Biochemist: The target is a bacterial lipocalin-like domain-containing protein: MAAFEGYWRIVWMEAWDEDFIDLVQPGYFRFTDDSGEFAFGAVIAEIDARYADNGGRVDFSWQGSDEGDDVSGRGGLSLTGRNTAEGRLFIHLGDDSAIRLERQAC

The starting design is a 75-residue minibinder: ETPAEMSARLTRIFDKAAAEYRRLRAMQRAGEGDPADVARQLRQARRLMTSILGVLRSSGDFEAYDHHLRIFESL

Predicted complex (target, then binder):
Amino acid sequence: MAAFEGYWRIVWMEAWDEDFIDLVQPGYFRFTDDSGEFAFGAVIAEIDARYADNGGRVDFSWQGSDEGDDVSGRGGLSLTGRNTAEGRLFIHLGDDSAIRLERQAC
Amino acid sequence: ETPAEMSARLTRIFDKAAAEYRRLRAMQRAGEGDPADVARQLRQARRLMTSILGVLRSSGDFEAYDHHLRIFESL
Repeated sequence: MAAFEGYWRIVWMEAWDEDFIDLVQPGYFRFTDDSGEFAFGAVIAEIDARYADNGGRVDFSWQGSDEGDDVSGRGGLSLTGRNTAEGRLFIHLGDDSAIRLERQAC
Repeated sequence: ETPAEMSARLTRIFDKAAAEYRRLRAMQRAGEGDPADVARQLRQARRLMTSILGVLRSSGDFEAYDHHLRIFESL
């Protein structure tokens, strides 16, 4: 199992507060193999993931929808513990934000 | 969360974002703060409001949608 496998709660973003992060649903990332998904605000996106550092780093591109508008971008995350990660998310031609994740038990 | 609870929550968030937008516009006109940072915060407040408008429309809450759209257009 890859170290990023499973569900991760977005616990903090630099650019957006919790009202925005959890606007529609609790903000999250989910990784499965070299794919995944995330949601925050009204954005929902699919992830194309590439792993490095023996599974301790993921770099990814993403594409999705923001209430009917096509959006896309990139990002990267590094594990800071078994159940914690941090990195940065970039929106193509848009804002970027630091992000912190905590693994959520399902 | 029931649809009524979600609608109430979205309304509260929208009103807060609109007030913040007005405050940031006043700061911008007064030349207060870092201009790039104020501009970024204005874009973020607008993004939050348009996201809420989208959710209200797609959920079929057209009365709330129309109400908030009028407020948005007045900003």

Where do they meet?

Structural biologist: The binder's first two helices lie against a patch where the target's hydrophobic W16, F20 and L23 sit among acidic residues, including D17, D19, D66, E67 and D95. None of these binders has been made or assayed; structures and outcomes alike are computed.

Biochemist: Start with I52Y/V55S, in the binder's second helix. I52 rests against target L23, and V55 against target E67. Is that a gain, a loss or neutral?

Structural biologist: A large predicted loss, with no reliable placement on the target. Tyrosine may crowd L23 while serine gives up nonpolar contact, but their effects can't be separated.

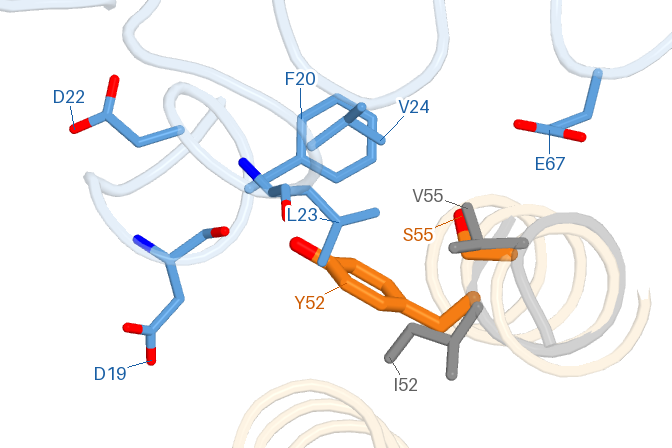
I52Y/V55S laid onto the earlier pose near target F20, L23 and E67, with old side chains gray, new ones orange and target residues blue. In every panel, a dashed line is a polar contact in that particular model; the description keeps to bonds found in a majority of the models.

Biochemist: Binder R9 hydrogen-bonds to the backbone of target L23, and binder R43 forms a salt bridge with target D95. Would you expect R9L/R43N to loosen the hold?

Structural biologist: Yes, it is predicted to loosen greatly, and no convincing complex emerges. Leucine's side chain cannot donate a hydrogen bond and asparagine has no charge, so both links probably go.

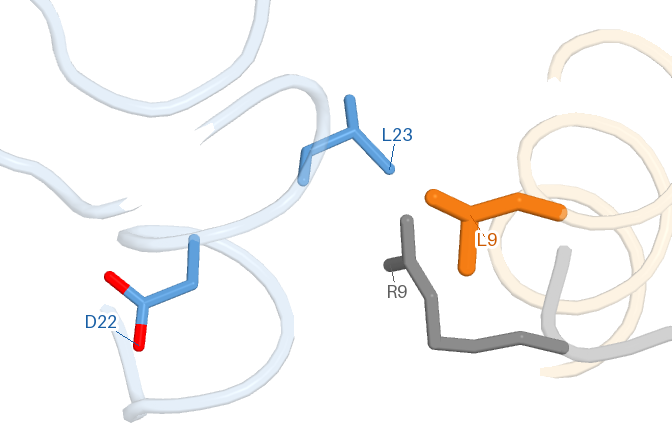
R9L beside target D22 and L23.

Biochemist: E1Q changes the binder's first residue, which has no lasting target contact. Stronger than the starting design, or weaker?

Structural biologist: Weaker, by prediction. Q1 makes no steady contact either, and binder R9 adds a hydrogen bond to the backbone of target D22. The contacts don't explain the decline.

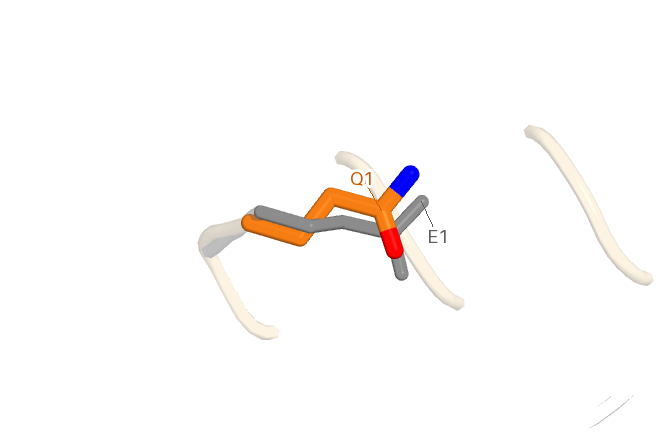
E1Q, with no target residue near enough to draw.

Biochemist: R9G/R43M/L48S replaces the arginines that reach target L23 and D95, plus a second-helix leucine lying against target F20 and L23. Better, worse or a tie?

Structural biologist: Far worse in the modelling, which leaves the binder's position uncertain. Removing polar links and hydrophobic surface together may be too much, and glycine could also destabilize the first helix.

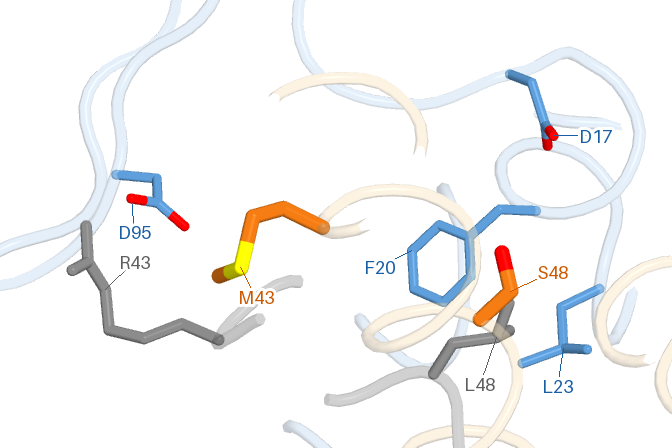
L48S and R43M with target D17, F20, L23 and D95.

Biochemist: Binder Q44, in the second helix, leans on target A15. Does Q44A damage the interface?

Structural biologist: No, binding is predicted to benefit greatly, and this becomes the current lead. Alanine only grazes target A15 and W16. Perhaps a small side chain lets the helix settle against that loop, with alanine's helical preference helping.

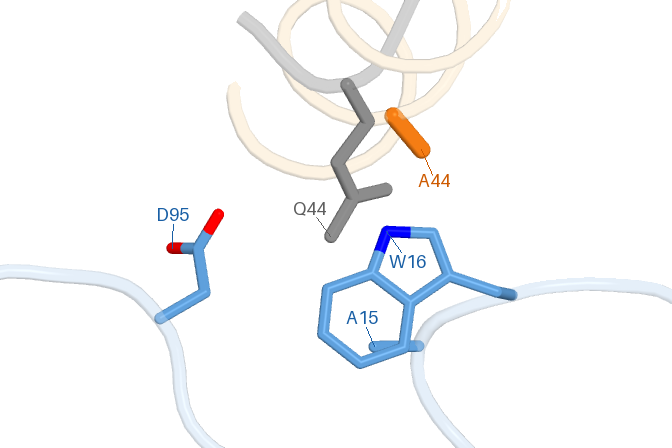
Q44A near target A15, W16 and D95.

Biochemist: In that lead, binder R43 pairs with target D95, while V55 lies against target E67 and S58 hydrogen-bonds to it. Does R43K/V55D/S58H affect binding?

Structural biologist: It seems to: predicted binding weakens sharply, without a dependable bound arrangement. Aspartate beside E67 would invite charge repulsion, though either accompanying mutation could contribute.

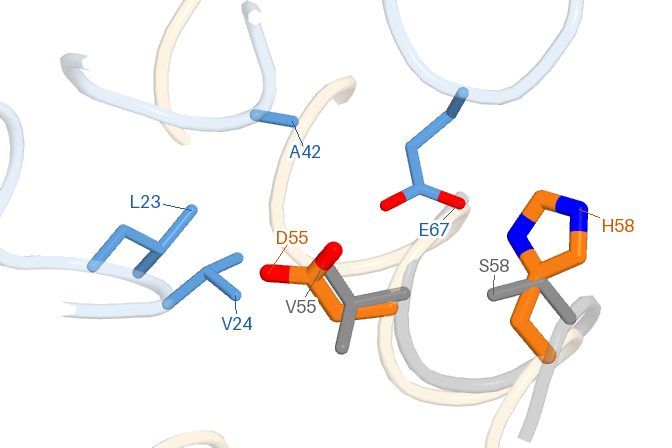
V55D and S58H laid onto the earlier pose near target L23, V24, A42 and E67.

Biochemist: How would you label A44S/I52T/G54R? Binder A44 brushes target A15 and W16, I52 sits against L23, and G54 just reaches E67.

Structural biologist: A large computed loss. S44 and T52 only skim target A15 and L23, respectively. R54 hydrogen-bonds to the target's D66 backbone, contacts E67 and pairs with D69, while binder V55 picks up target L23 and V24. However, binder R47 trades its salt bridge with target D66 for one with D95. The additions may come at the cost of a better fit.

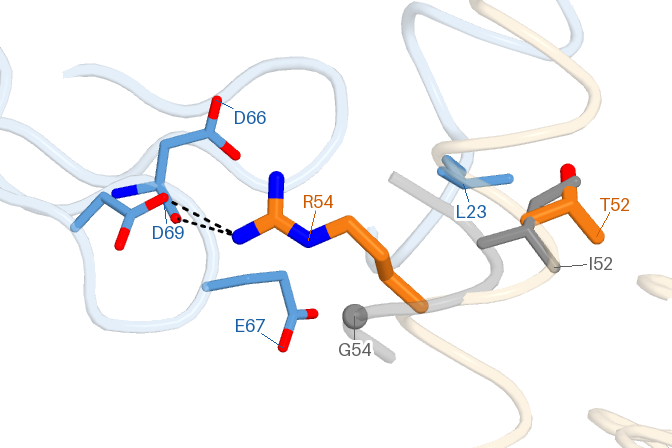
G54R and I52T with target L23, D66, E67 and D69.

Biochemist: Binder T50 is in the second helix but has no regular partner on the target. Would T50I loosen the hold?

Structural biologist: Yes, the modelled hold loosens. I50 finds no partner either, although binder R47 gains contact with target W16. Nothing in those contacts accounts for the loss.

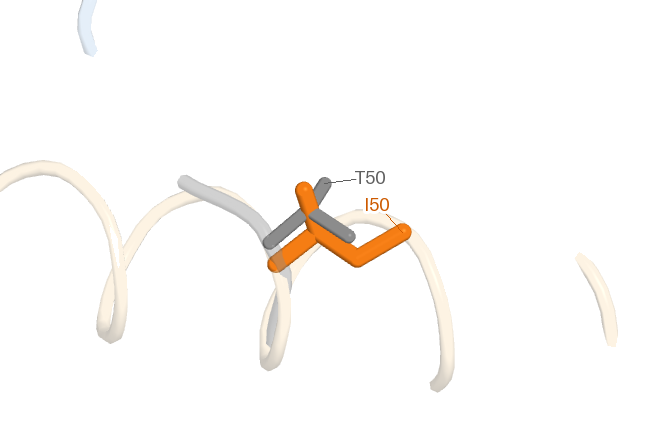
T50I, with no target residue within drawing range.

Biochemist: R43N/A44F changes the arginine paired with target D95 and the alanine beside target A15 and W16. A stronger binder than the current lead, or a weaker one?

Structural biologist: A much weaker one, as predicted. N43 loses steady contact, while F44 presses against target W16 and D17, and binder M6 reaches target V24. Binder R47 leaves target F20 and D66 for D95. The bulky ring may displace the helix, but the missing arginine could matter too.

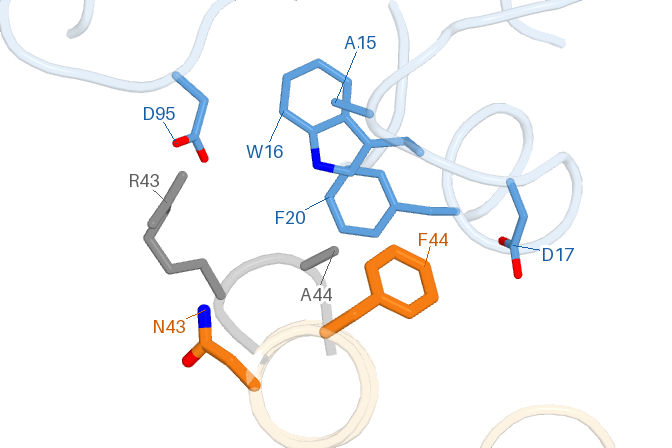
R43N/A44F among target A15, W16, D17, F20 and D95.

Biochemist: Binder L10 nestles against target L23, K16 pairs with D19, and V55 meets E67. Tag L10K/K16Q/V55S as better, worse or a tie.

Structural biologist: Worse, by a wide computed margin, with no trustworthy docking. It plausibly puts a charge against a hydrophobic side chain while sacrificing a salt bridge and nonpolar contact.

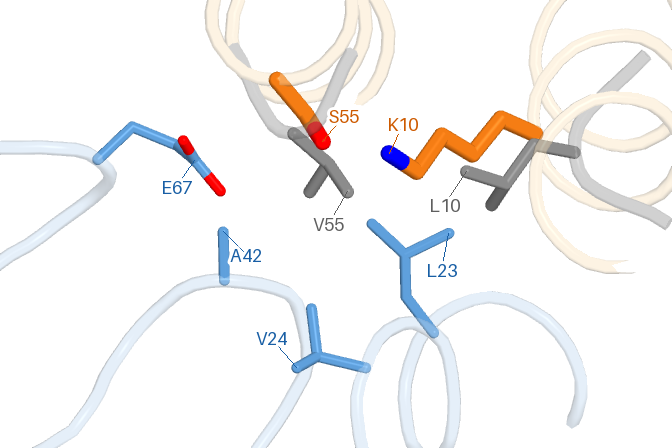
V55S and L10K near target L23, V24, A42 and E67.

Biochemist: A44S/G54R alters the light contacts with target A15, W16 and E67, leaving binder I52 alone. Does it damage the interface?

Structural biologist: Yes, predicted binding suffers badly. S44 has no stable contact. R54 bonds to the target's D66 backbone and forms salt bridges with D66 and D69, and binder M6 meets target V24. Binder R47 again abandons D66 for D95, so the arginines may compete, though serine's share is unknown. This pair does harm even without I52T.

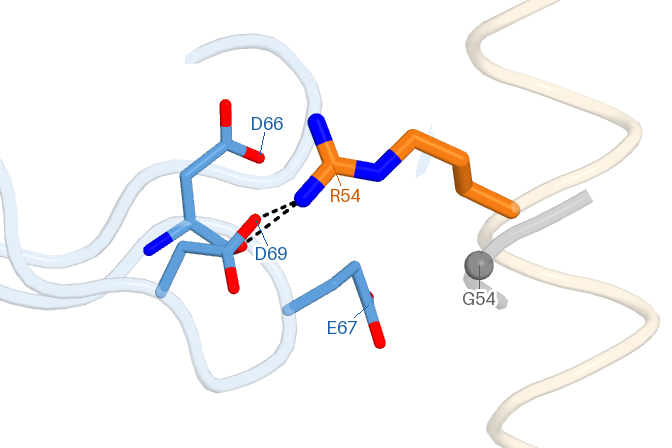
G54R beside target D66, E67 and D69.

Biochemist: Tell me whether Q41M/I52V affects binding. Both are in the second helix, where Q41 has no persistent contact and I52 rests on target L23.

Structural biologist: It seems to: predicted binding improves, and both join Q44A in the current lead. M41 remains unengaged, and V52 touches L23 only lightly. Valine may ease the fit while staying hydrophobic, unlike the similarly sized threonine, or methionine may favor the helix. Neither can take sole credit.

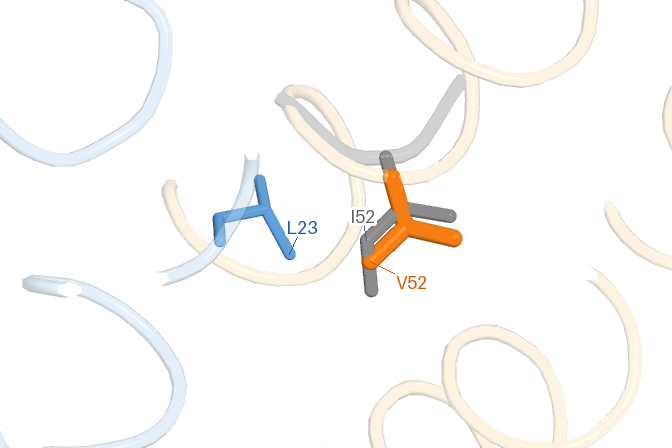
I52V next to target L23.

Biochemist: Binder Y21, in the first helix, makes no consistent target contact. Is Y21F a gain, a loss or neutral?

Structural biologist: About neutral in the prediction, so it isn't kept. F21 also stays out of contact, suggesting that the hydroxyl matters little to binding.

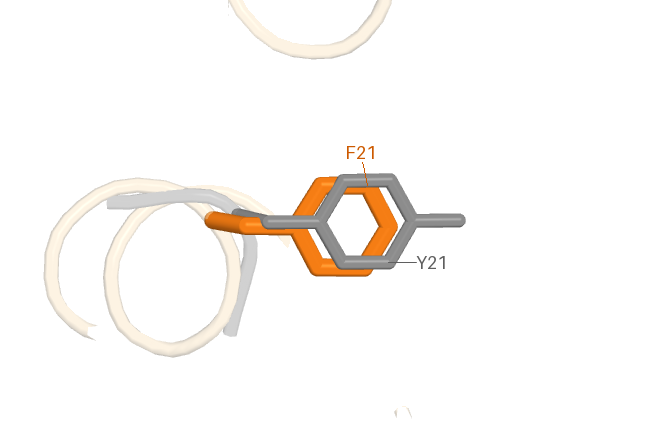
Y21F, with no target residue close enough to show.

Biochemist: Binder L48 now lies against target D19 and F20, while M6 has no steady partner. Would M6L/L48A loosen the hold?

Structural biologist: No, the expected hold is about unchanged, and the lead stays. L6 is unengaged, and A48 keeps F20. Binder K16 gains a salt bridge with target D17, and A44 settles against target W16, adding a backbone hydrogen bond. But binder R43 loses target D95, and R47 loses F20. Those changes may cancel.

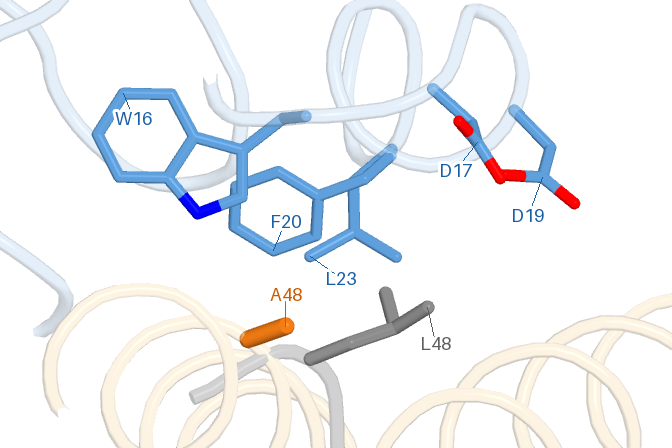
L48A with target W16, D17, D19, F20 and L23.

Biochemist: Y21F/R29D/L48A shortens that same leucine beside target D19 and F20, and changes two first-helix residues lacking regular contacts. Stronger or weaker?

Structural biologist: Neither; it is predicted to bind about equally and isn't carried forward. F21 and D29 find no partners, A48 retains target F20, and the previous round's gains and losses recur. That points to L48A as their source.

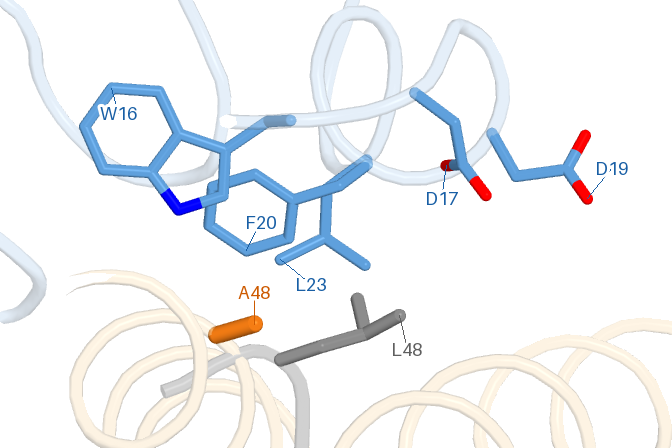
L48A amid target W16, D17, D19, F20 and L23.

Biochemist: In E20K/A39L/L48A, binder E20 in the first helix and A39 in the second lack steady contacts, while L48 meets target D19 and F20. Better, worse or a tie?

Structural biologist: Better, by prediction, and all three are kept. K20 brushes target A15, L39 has no stable partner, and A48 holds target F20. The contacts with target D17 and W16 return, as do the losses at binder R43 and R47. Since the other L48A variants only tie, E20K or A39L probably contributes. Swapping a negative charge for a positive one could suit this acidic surface, but no round isolates it.

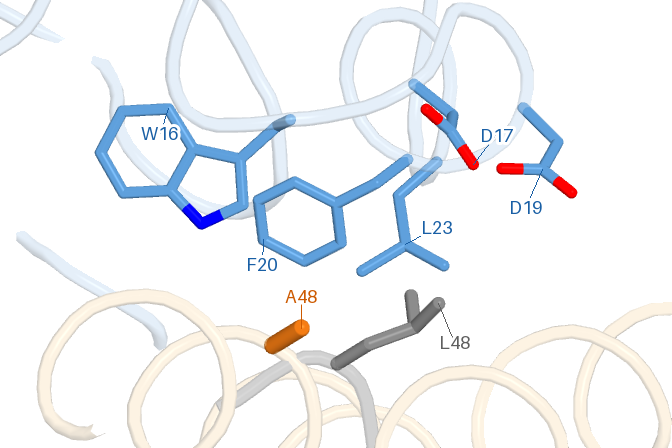
L48A shown against target W16, D17, D19, F20 and L23.

Biochemist: Which design comes out best overall?

Structural biologist: The one carrying E20K/A39L/Q41M/Q44A/L48A/I52V, with a confidently modelled interface and far better predicted binding than the start: ETPAEMSARLTRIFDKAAAKYRRLRAMQRAGEGDPADVLRMLRAARRAMTSVLGVLRSSGDFEAYDHHLRIFESL

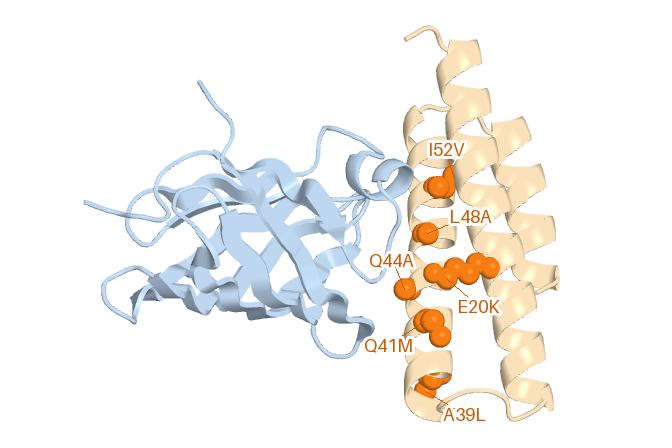
The whole final complex, with the target pale blue, the binder pale orange and side chains that differ from the start as orange spheres.

Biochemist: So what does this target want from a binder?

Structural biologist: The predictions favor a compact hydrophobic center with basic and polar residues around it. Binder L10, V52 and V55 cover target L23, while I13, A48 and S51 meet target F20. Alanine at binder position 44, against target W16, has the clearest support from a single mutation. Position 48 accepts leucine or alanine.

Around that center, binder K16 pairs with target D17 and D19, and R47 with D66 and D95. Binder R9 hydrogen-bonds to the target's L23 backbone, and the small hydroxyl side chains of S51 and S58 bond to target D66 and E67, respectively. The salt bridge from binder R43 appears dispensable alongside L48A.

The predictions disfavor variants with polar or charged replacements at binder positions 10, 52 and 55, aromatic bulk at 44 or 52, serine at 44, or arginine at 54, although all those warnings come from combined mutations. Extra contacts are no guarantee: every variant seen to shift R47 from target D66 to D95 is predicted to bind much worse, whatever it gains elsewhere.